Design review of a minibinder against a Corallococcus type VI secretion protein

The target is a type VI secretion protein from Corallococcus, or possibly one domain of it: MNCRLRLRRRPLAICVLALTLTSCVSSGTGLKVQIRLRPDANDNSPVPLSLLLVYDQTVLEQLLAVGATQWFVGREQFLRDHAADVHEEFYELVPDQSLPEFRRYVPAHTAGGLVFVGYSAEGEHRYRFDPKRALQLEVRANHLCLTQPELQGDCHEP

The starting binder is: MKKFKYVIFYYYPKDDPDDLRTYIYEAKKLMTIDEAKKVIKEMEKELKENGFVLFYAKLRSRV

Predicted starting complex, target first:
């Protein structure tokens, strides 16, 4: 009598709560991302944009030597060769949009963050960010303005 | 002037940041960037009136 009632009332709810608590001890965070494109972004042209989370320090150092042109040419092969080392989100955006804020999972062992923007203008167009802080991106005519809270941002007009 | 196909991603928010139901609208005709910007603004208004949020519009590149 008592064992039947306890089995019907206890087991799955408690086990589910225990499993969810274990999952909630996950060693990661949520990265808030805001992206806004000016009306004249990339001289009023489509904007290729890659948002990267890099999980391996050696790969991060390699990518810090890569400009946006080289990245967009080689990105598919690079991602095949480094599938466990990098998470990439690729966008090809229409100018004059303000995307709703969104979140991405950031494992605790993440080595760094990078943004590549496929501007036609000259420049490396590679932007490093701290993946543990909210990320605000404004896509301007010829450069990206990247800001993060409590970090000194520099979004000077050229 | 160059013309593109574009895709709009949108969703129905219920104050759930993990709601992954993203809907796709694919433009049926090629448009210039300026034409696309106008259509996107009009679509954002229509989506909002029907309880959706426009997430972003992208180029359906190289098709």
């Amino acid at each position: 009598m008592n064992c039947r009632l306890r089995l019907r009332r206890r087991p799955l709810a408690i086990c589910v709560l225990a499993l969810t608590l274990t999952s909630c001890v996950s060693s990661g965070t949520g990265l808030k991302v805001q992206i806004r494109l000016r009306p004249d972004a990339n001289d009023n042209s489509p904007v290729p944009l890659s948002l990267l989370l890099v999980y391996d320090q050696t790969v991060l150092e390699q990518l810090l030597a890569v400009g946006a042109t080289q990245w967009f040419v080689g990105r598919e092969q690079f991602l095949r060769d480094h599938a466990a080392d990098v998470h990439e989100e690729f966008y090809e955006l229409v100018p004059d949009q303000s995307l709703p804020e969104f979140r991405r999972y950031v494992p605790a062992h993440t080595a760094g963050g990078l943004v590549f923007v496929g501007y036609s203008a000259e420049g490396e167009h590679r932007y490093r960010f701290d993946p543990k802080r909210a990320l605000q991106l404004e896509v301007r005519a010829n450069h990206l303005c990247l800001t993060q809270p409590e970090l000194q941002g520099d979004c000077h007009e050229p | 002037m160059k013309k593109f196909k574009y895709v709009i991603f949108y969703y129905y928010p219920k104050d759930d940041p993990d709601d992954l139901r993203t809907y796709i609208y694919e433009a049926k005709k090629l448009m210039t960037i300026d034409e696309a910007k106008k259509v996107i603004k009009e679509m954002e208004k229509e989506l909002k009136e029907n309880g959706f949020v426009l997430f972003y519009a992208k180029l359906r590149s190289r098709v």

Every structure and binding outcome here comes from prediction, and none has been measured.

The first step changes binder Ile33 to Phe. Ile33, in the helix, rests against target Asn44, Pro46 and Pro95. Compared with the template, meaning the best design so far, the variant is predicted to bind more weakly. It has no reliable placement on the target, perhaps because a rigid ring fits poorly against the prolines.

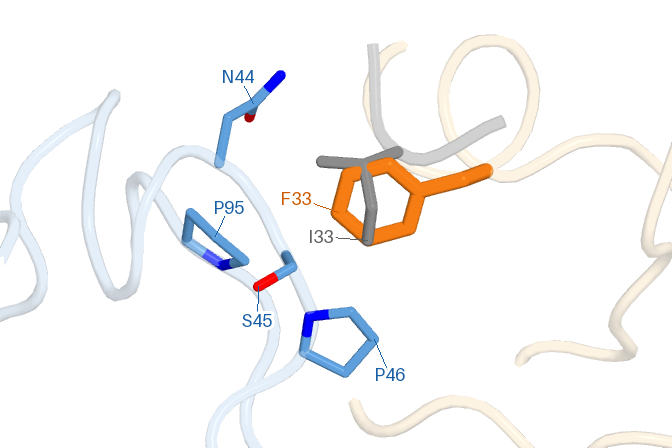
Ile33 to Phe near target Asn44, Pro46 and Pro95, with the old side chain gray, the new one orange and target residues blue. Here and below, any dashes link polar atoms that lie close in one sampled model; the text goes by what most predictions agree on, which may be fewer bonds.

Next comes Ala57 to Arg, in the binder's third strand. The Ala57 backbone hydrogen bonds to the backbone of target Val94 and to Gln97. The substitution is predicted to be strongly deleterious. The model cannot settle on a complex, suggesting that a long, charged side chain disrupts the close pairing of binder and target strands.

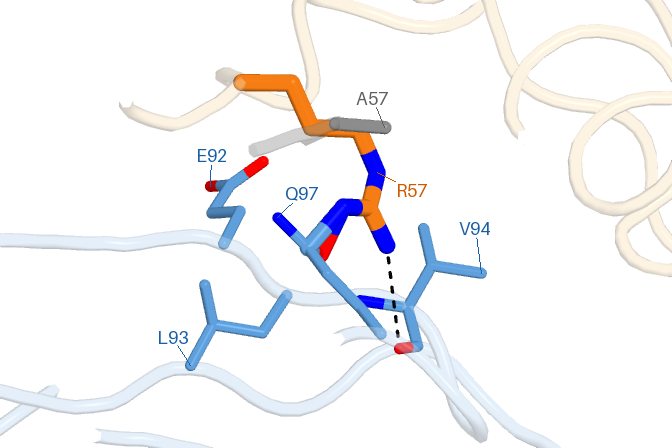
Ala57 to Arg near target Val94 and Gln97.

Step three combines Lys37 to Trp with Tyr56 to Asn. From the helix, Lys37 hydrogen bonds to target Asn44 and the Pro39 backbone and touches Asp96; from the third strand, Tyr56 covers target Tyr91, Leu93 and Leu99. The pair is predicted to impair binding severely, and no dependable pose remains. Losing either the lysine's hydrogen bonds or the tyrosine's hydrophobic surface could be responsible.

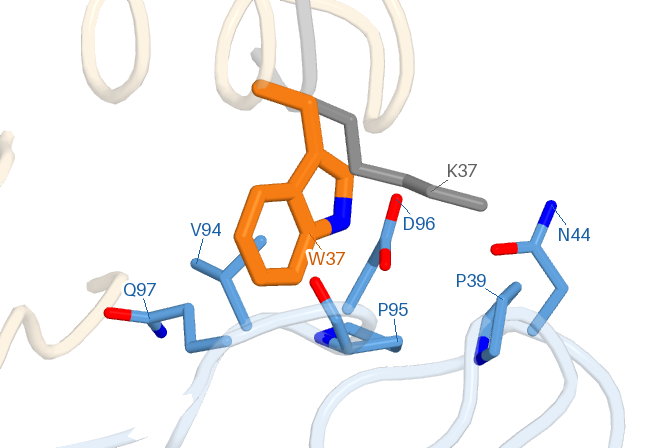
Lys37 to Trp, laid onto the template's pose, near target Pro39, Asn44 and Asp96.

Step four changes Tyr56 to Phe, at the same patch of target Tyr91, Leu93 and Leu99. This is predicted to be neutral, and the template stays. Phe keeps those contacts, while binder Ile33 also reaches target Ser45. The hydroxyl seems to contribute little in this sequence.

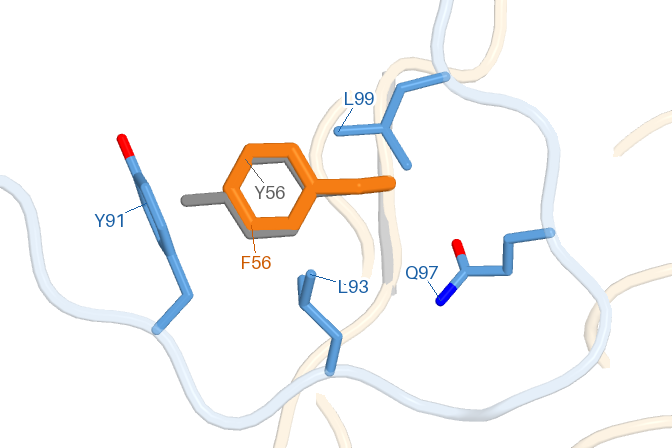
Tyr56 to Phe beside target Tyr91, Leu93 and Leu99.

Lys58 to Arg follows, at a third-strand position that only grazes target Glu92 and Val94. The variant is predicted to bind much more tightly and becomes the template. Arg58 also brushes target Leu93, but all its contacts remain marginal. Its guanidinium group may suit the nearby acidic Glu92, although the contacts do not explain so large a gain.

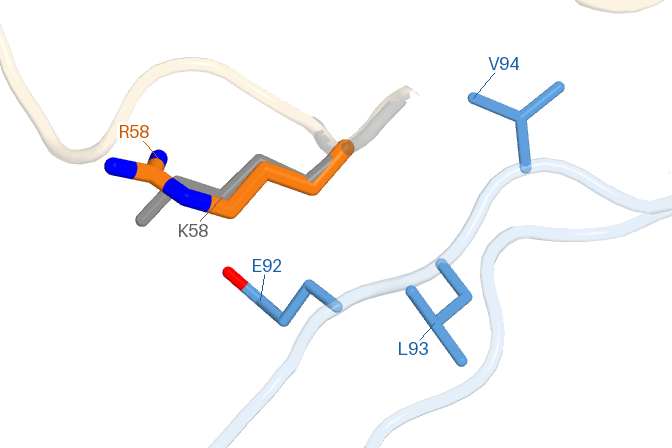
Lys58 to Arg near target Glu92, Leu93 and Val94.

Step six repeats Tyr56 to Phe against target Tyr91, Leu93 and Leu99, now with Arg58 in the binder. This time it is predicted to impair binding, so Tyr stays. Phe touches the same residues, leaving the difference unexplained; a substitution that is neutral in one template need not be neutral in another.

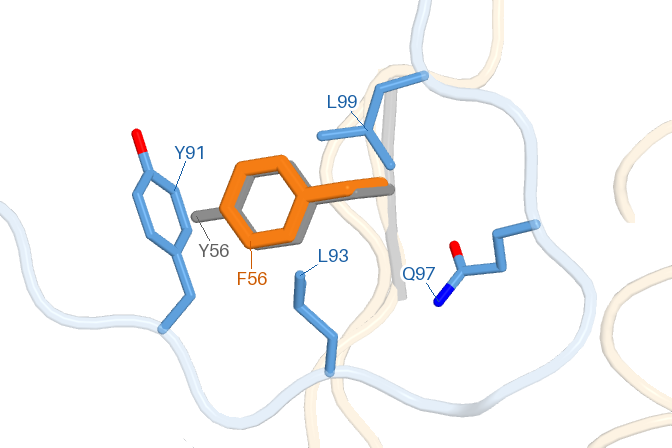
Tyr56 to Phe in the Arg58 template, beside target Tyr91, Leu93 and Leu99.

Further along that strand, Leu59 is changed to Asn. Leu59 lies against target Pro46 and Glu92 and forms a backbone hydrogen bond with the latter. The variant is far less likely to bind, by the model. Asn retains these contacts, so the likely cost is putting a polar amide where a hydrocarbon chain covered the proline.

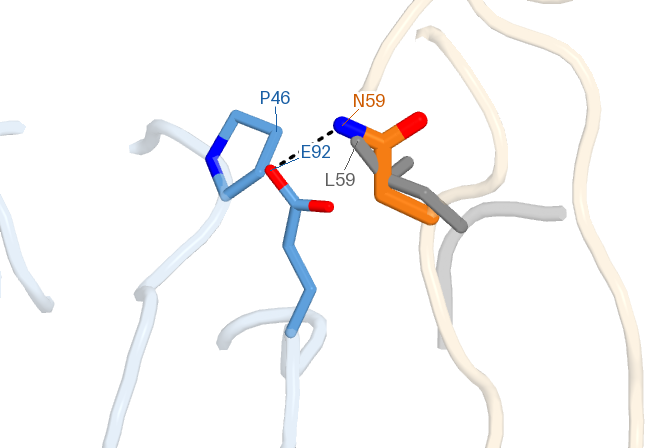
Leu59 to Asn beside target Pro46 and Glu92.

Step eight is Phe4 to Tyr, at a binder loop residue that also leans on target Pro46. Predicted binding is essentially unchanged, and the template keeps Phe. Tyr makes the same contact, which suggests that the ring does the work and the hydroxyl is merely tolerated.

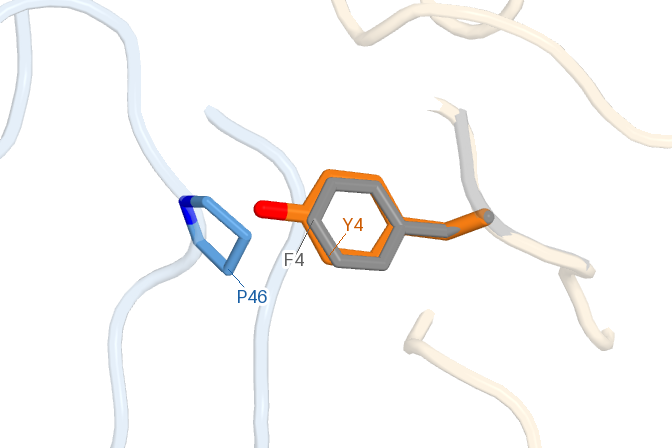
Phe4 to Tyr at target Pro46, with the old binder laid onto the new pose.

Step nine tries Ala57 to Lys, where the binder backbone bonds to target Val94 and Gln97. It is predicted to destabilize the complex greatly. As with Arg, no credible pose emerges. Both results fit a site with little tolerance for long, positive side chains, though they do not separate size from charge.

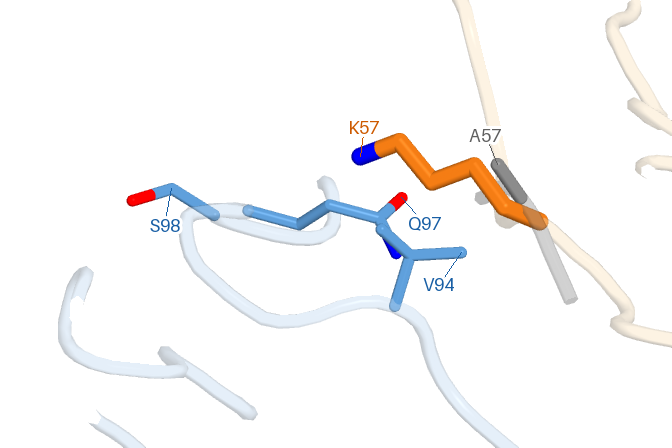
Ala57 to Lys, laid onto the template's pose, near target Val94 and Gln97.

Step ten pairs Phe9 to Glu, in the binder's first strand, with Arg62 to Glu, in its terminal loop. Neither original residue touches the target consistently. Together the substitutions are predicted to be beneficial, and both enter the template. The glutamates make no lasting contact either. A more negative overall charge or an effect on the binder's fold might be responsible, but neither substitution can be credited alone.

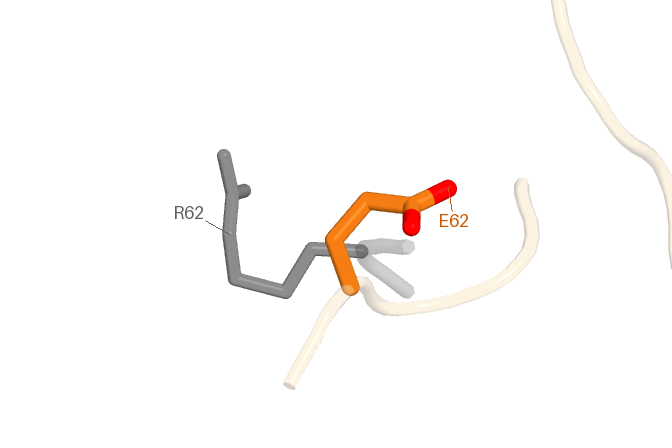
Arg62 to Glu, with no target residue close enough to draw.

Back in the helix, Ile33 to Thr alters the residue lying against target Asn44, Pro46 and Pro95. The variant is predicted to bind much more weakly. Thr hydrogen bonds to the Asn44 backbone and still touches Asn44 and Pro95, but loses Pro46. Binder Tyr11 also leaves target Pro100, and Ala57 loses its backbone bond to target Val94. The new hydrogen bond apparently cannot replace isoleucine's nonpolar fit.

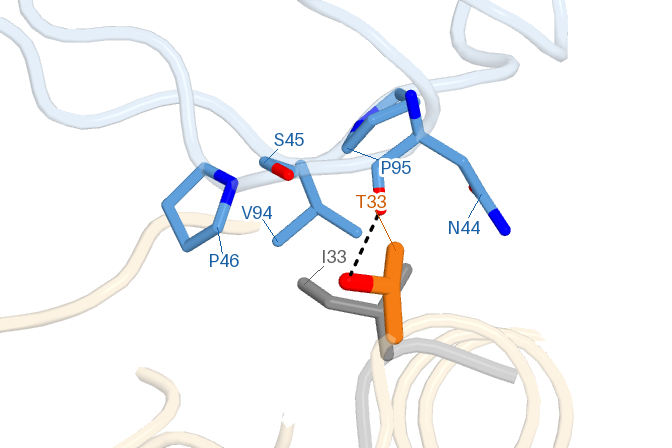
Ile33 to Thr near target Asn44, Pro46 and Pro95.

Step twelve combines Ile33 to Tyr, at that same site, with Tyr56 to Val, over target Tyr91, Leu93 and Leu99. The combination is predicted to be strongly deleterious. The binder shifts: Tyr33 keeps the old contacts, adds target Ser45 and bonds to the Asn44 backbone, while Val56 reaches only Leu99. Binder Leu59 gains contact with target Val94 as Tyr6 loses it, and the hydrogen bonds from binder Asp34 to Asn44 and from Lys37 to Pro39 disappear. Tyr may be too bulky, Val too short, or both.

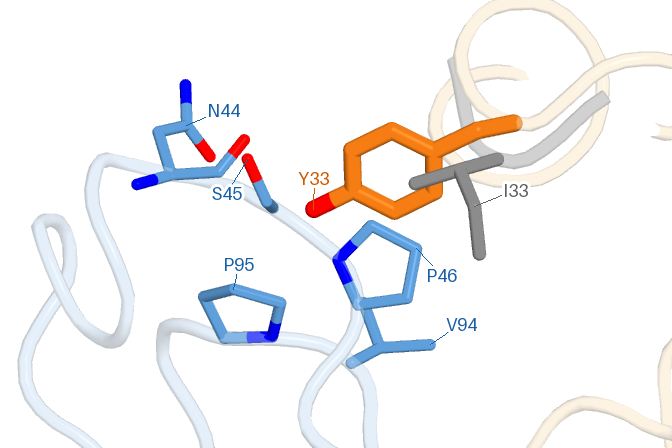
Ile33 to Tyr near target Asn44, Ser45, Pro46 and Pro95, with the old binder laid onto the new pose.

Thr22 to Ser changes a binder loop residue with no persistent target contact. It is predicted to impair binding sharply. Ser makes no such contact either, but binder Tyr11 loses target Pro100. An indirect effect on the binder's shape is possible, though the contacts give no clear explanation.

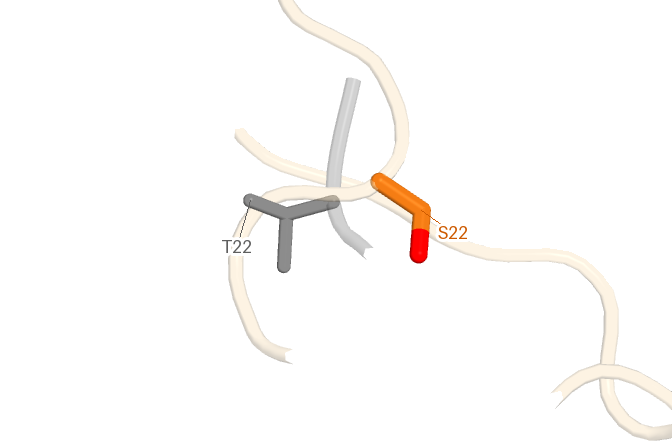
Thr22 to Ser, with no target residue close enough to draw.

Step fourteen is Ile33 to Lys, again facing target Asn44, Pro46 and Pro95. By the model, this variant is much less likely to bind. Its position on the target is uncertain, and a flexible, charged chain is probably a poor match for the proline surfaces.

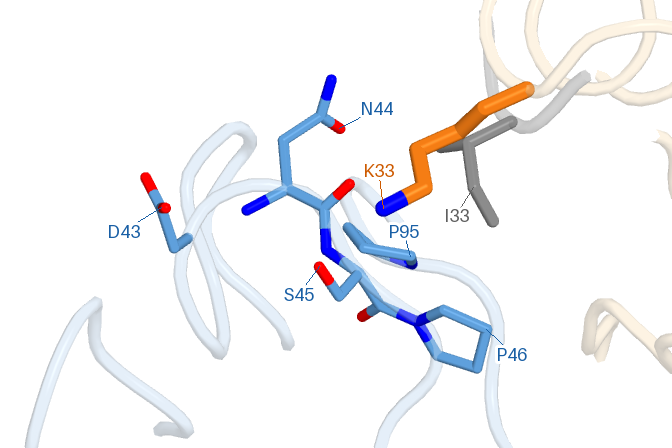
Ile33 to Lys, laid onto the template's pose, near target Asn44, Pro46 and Pro95.

Val53 to Glu replaces a third-strand residue that sits against target Pro100. A large destabilization of the complex is predicted. Glu53 holds no steady contact, and binder Tyr6 loses target Val94. A carboxylate likely prefers water to the proline ring, giving up a small hydrophobic anchor.

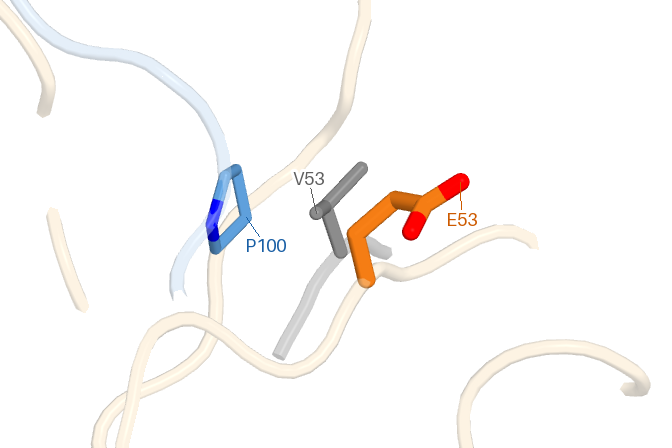
Val53 to Glu near target Pro100.

Step sixteen joins Ile33 to Val with Lys37 to Glu. Ile33 meets target Asn44, Pro46 and Pro95, while Lys37 bonds to Pro39 and Asn44 and lies along Pro95 and Asp96. The variant is predicted to bind far more weakly. It yields no trustworthy pose. Val offers less packing surface, and Glu cannot donate lysine's hydrogen bonds and may repel Asp96, but their effects cannot be separated.

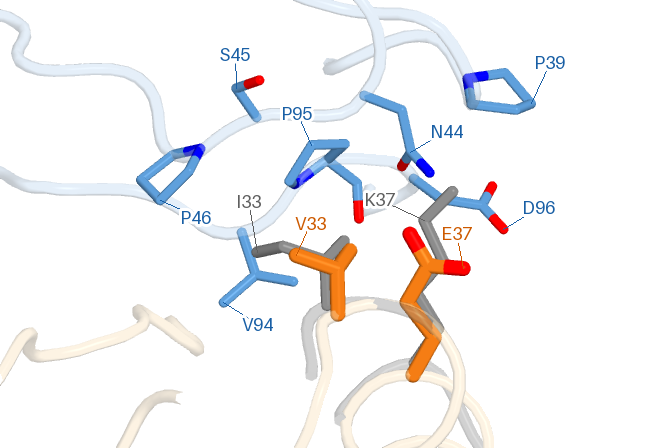
Lys37 to Glu and Ile33 to Val, laid onto the template's pose, near target Pro39, Asn44, Pro46, Pro95 and Asp96.

Leu54 to Phe changes a third-strand residue that only skims target Gln97 and Pro100. The substitution is predicted to be highly deleterious. Phe makes the same faint contacts, while binder Tyr6 and Tyr11 lose target Val94 and Pro100, respectively. The larger ring may disturb how the binder's sheet sits on the target.

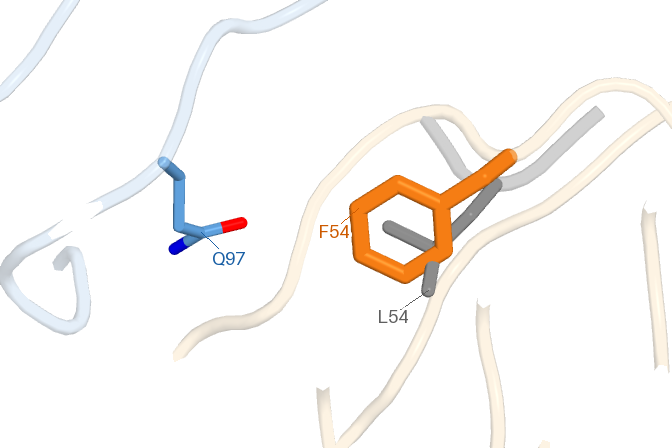
Leu54 to Phe near target Gln97.

Step eighteen revisits Leu59 to Asn, against target Pro46 and Glu92, in the current template. Again it is predicted to impair binding severely. Asn keeps the contacts and even adds a hydrogen bond to Glu92, reinforcing the inference that nonpolar packing matters more here.

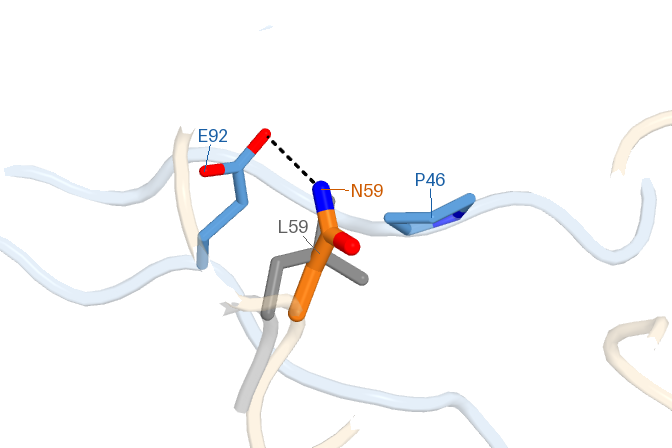
Leu59 to Asn in the later template, beside target Pro46 and Glu92.

Step nineteen changes Tyr56 to Leu, over target Tyr91, Leu93 and Leu99. This is predicted to improve binding and is carried forward. Leu keeps all those contacts, although binder Phe55 no longer touches target Pro100. Since Phe brought no gain, the benefit probably comes from leucine's branched shape more than from removing the hydroxyl.

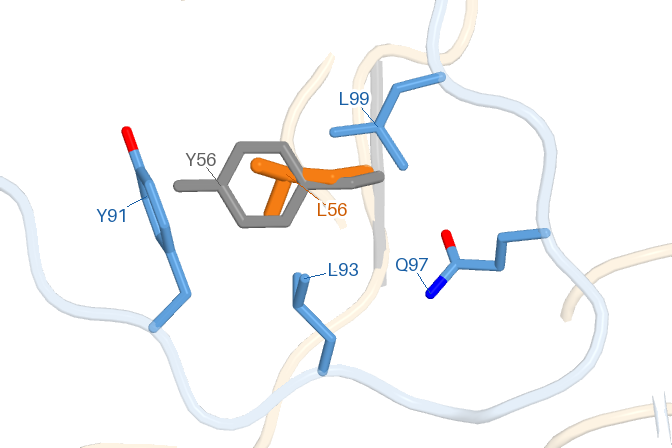
Tyr56 to Leu beside target Tyr91, Leu93 and Leu99.

The best design carries Phe9 to Glu, Tyr56 to Leu, Lys58 to Arg and Arg62 to Glu. It has a confidently modelled interface and is predicted to bind much more tightly than the starting binder: MKKFKYVIEYYYPKDDPDDLRTYIYEAKKLMTIDEAKKVIKEMEKELKENGFVLFLARLRSEV

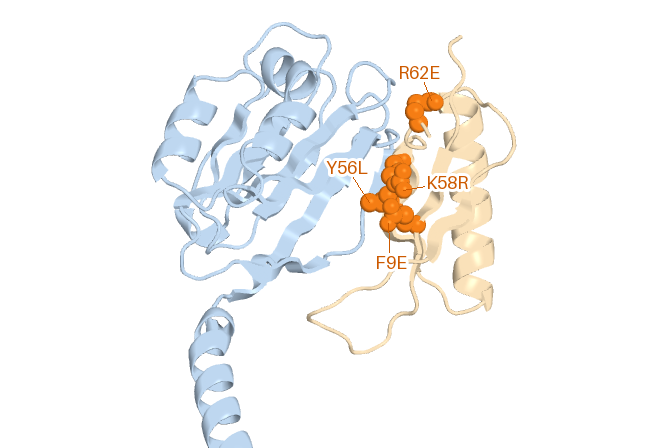
The final complex, with the target pale blue, the binder pale orange and the substituted side chains as orange spheres.

For this target, the predictions favor a binder strand paired with target Glu92 and Val94 through the backbones of Leu59 and Ala57. Along that strand they favor Val53 against target Pro100, Leu56 over Tyr91, Leu93 and Leu99, and Leu59 on Pro46, with small Ala at 57, Leu at 54 and Arg at 58. In the helix, Ile33 is the best fit tried for target Pro46 and Pro95, while Asp34 and Lys37 supply hydrogen bonds to Asn44. Binder position 4 accepts Phe or Tyr. The final model also places binder Tyr6 and Ile40 on target Val94, Tyr11 on Pro100, Phe55 on Phe102 and Asp18 in a salt bridge with Arg103, though none of these was varied.

Away from the interface, the predictions favor keeping Thr22 and the Glu9 and Glu62 pair. They disfavor long, positive side chains at 57, aromatic rings at 33 or 54, and polar or charged residues at 33, 53 or 59, even when the replacement gains a hydrogen bond.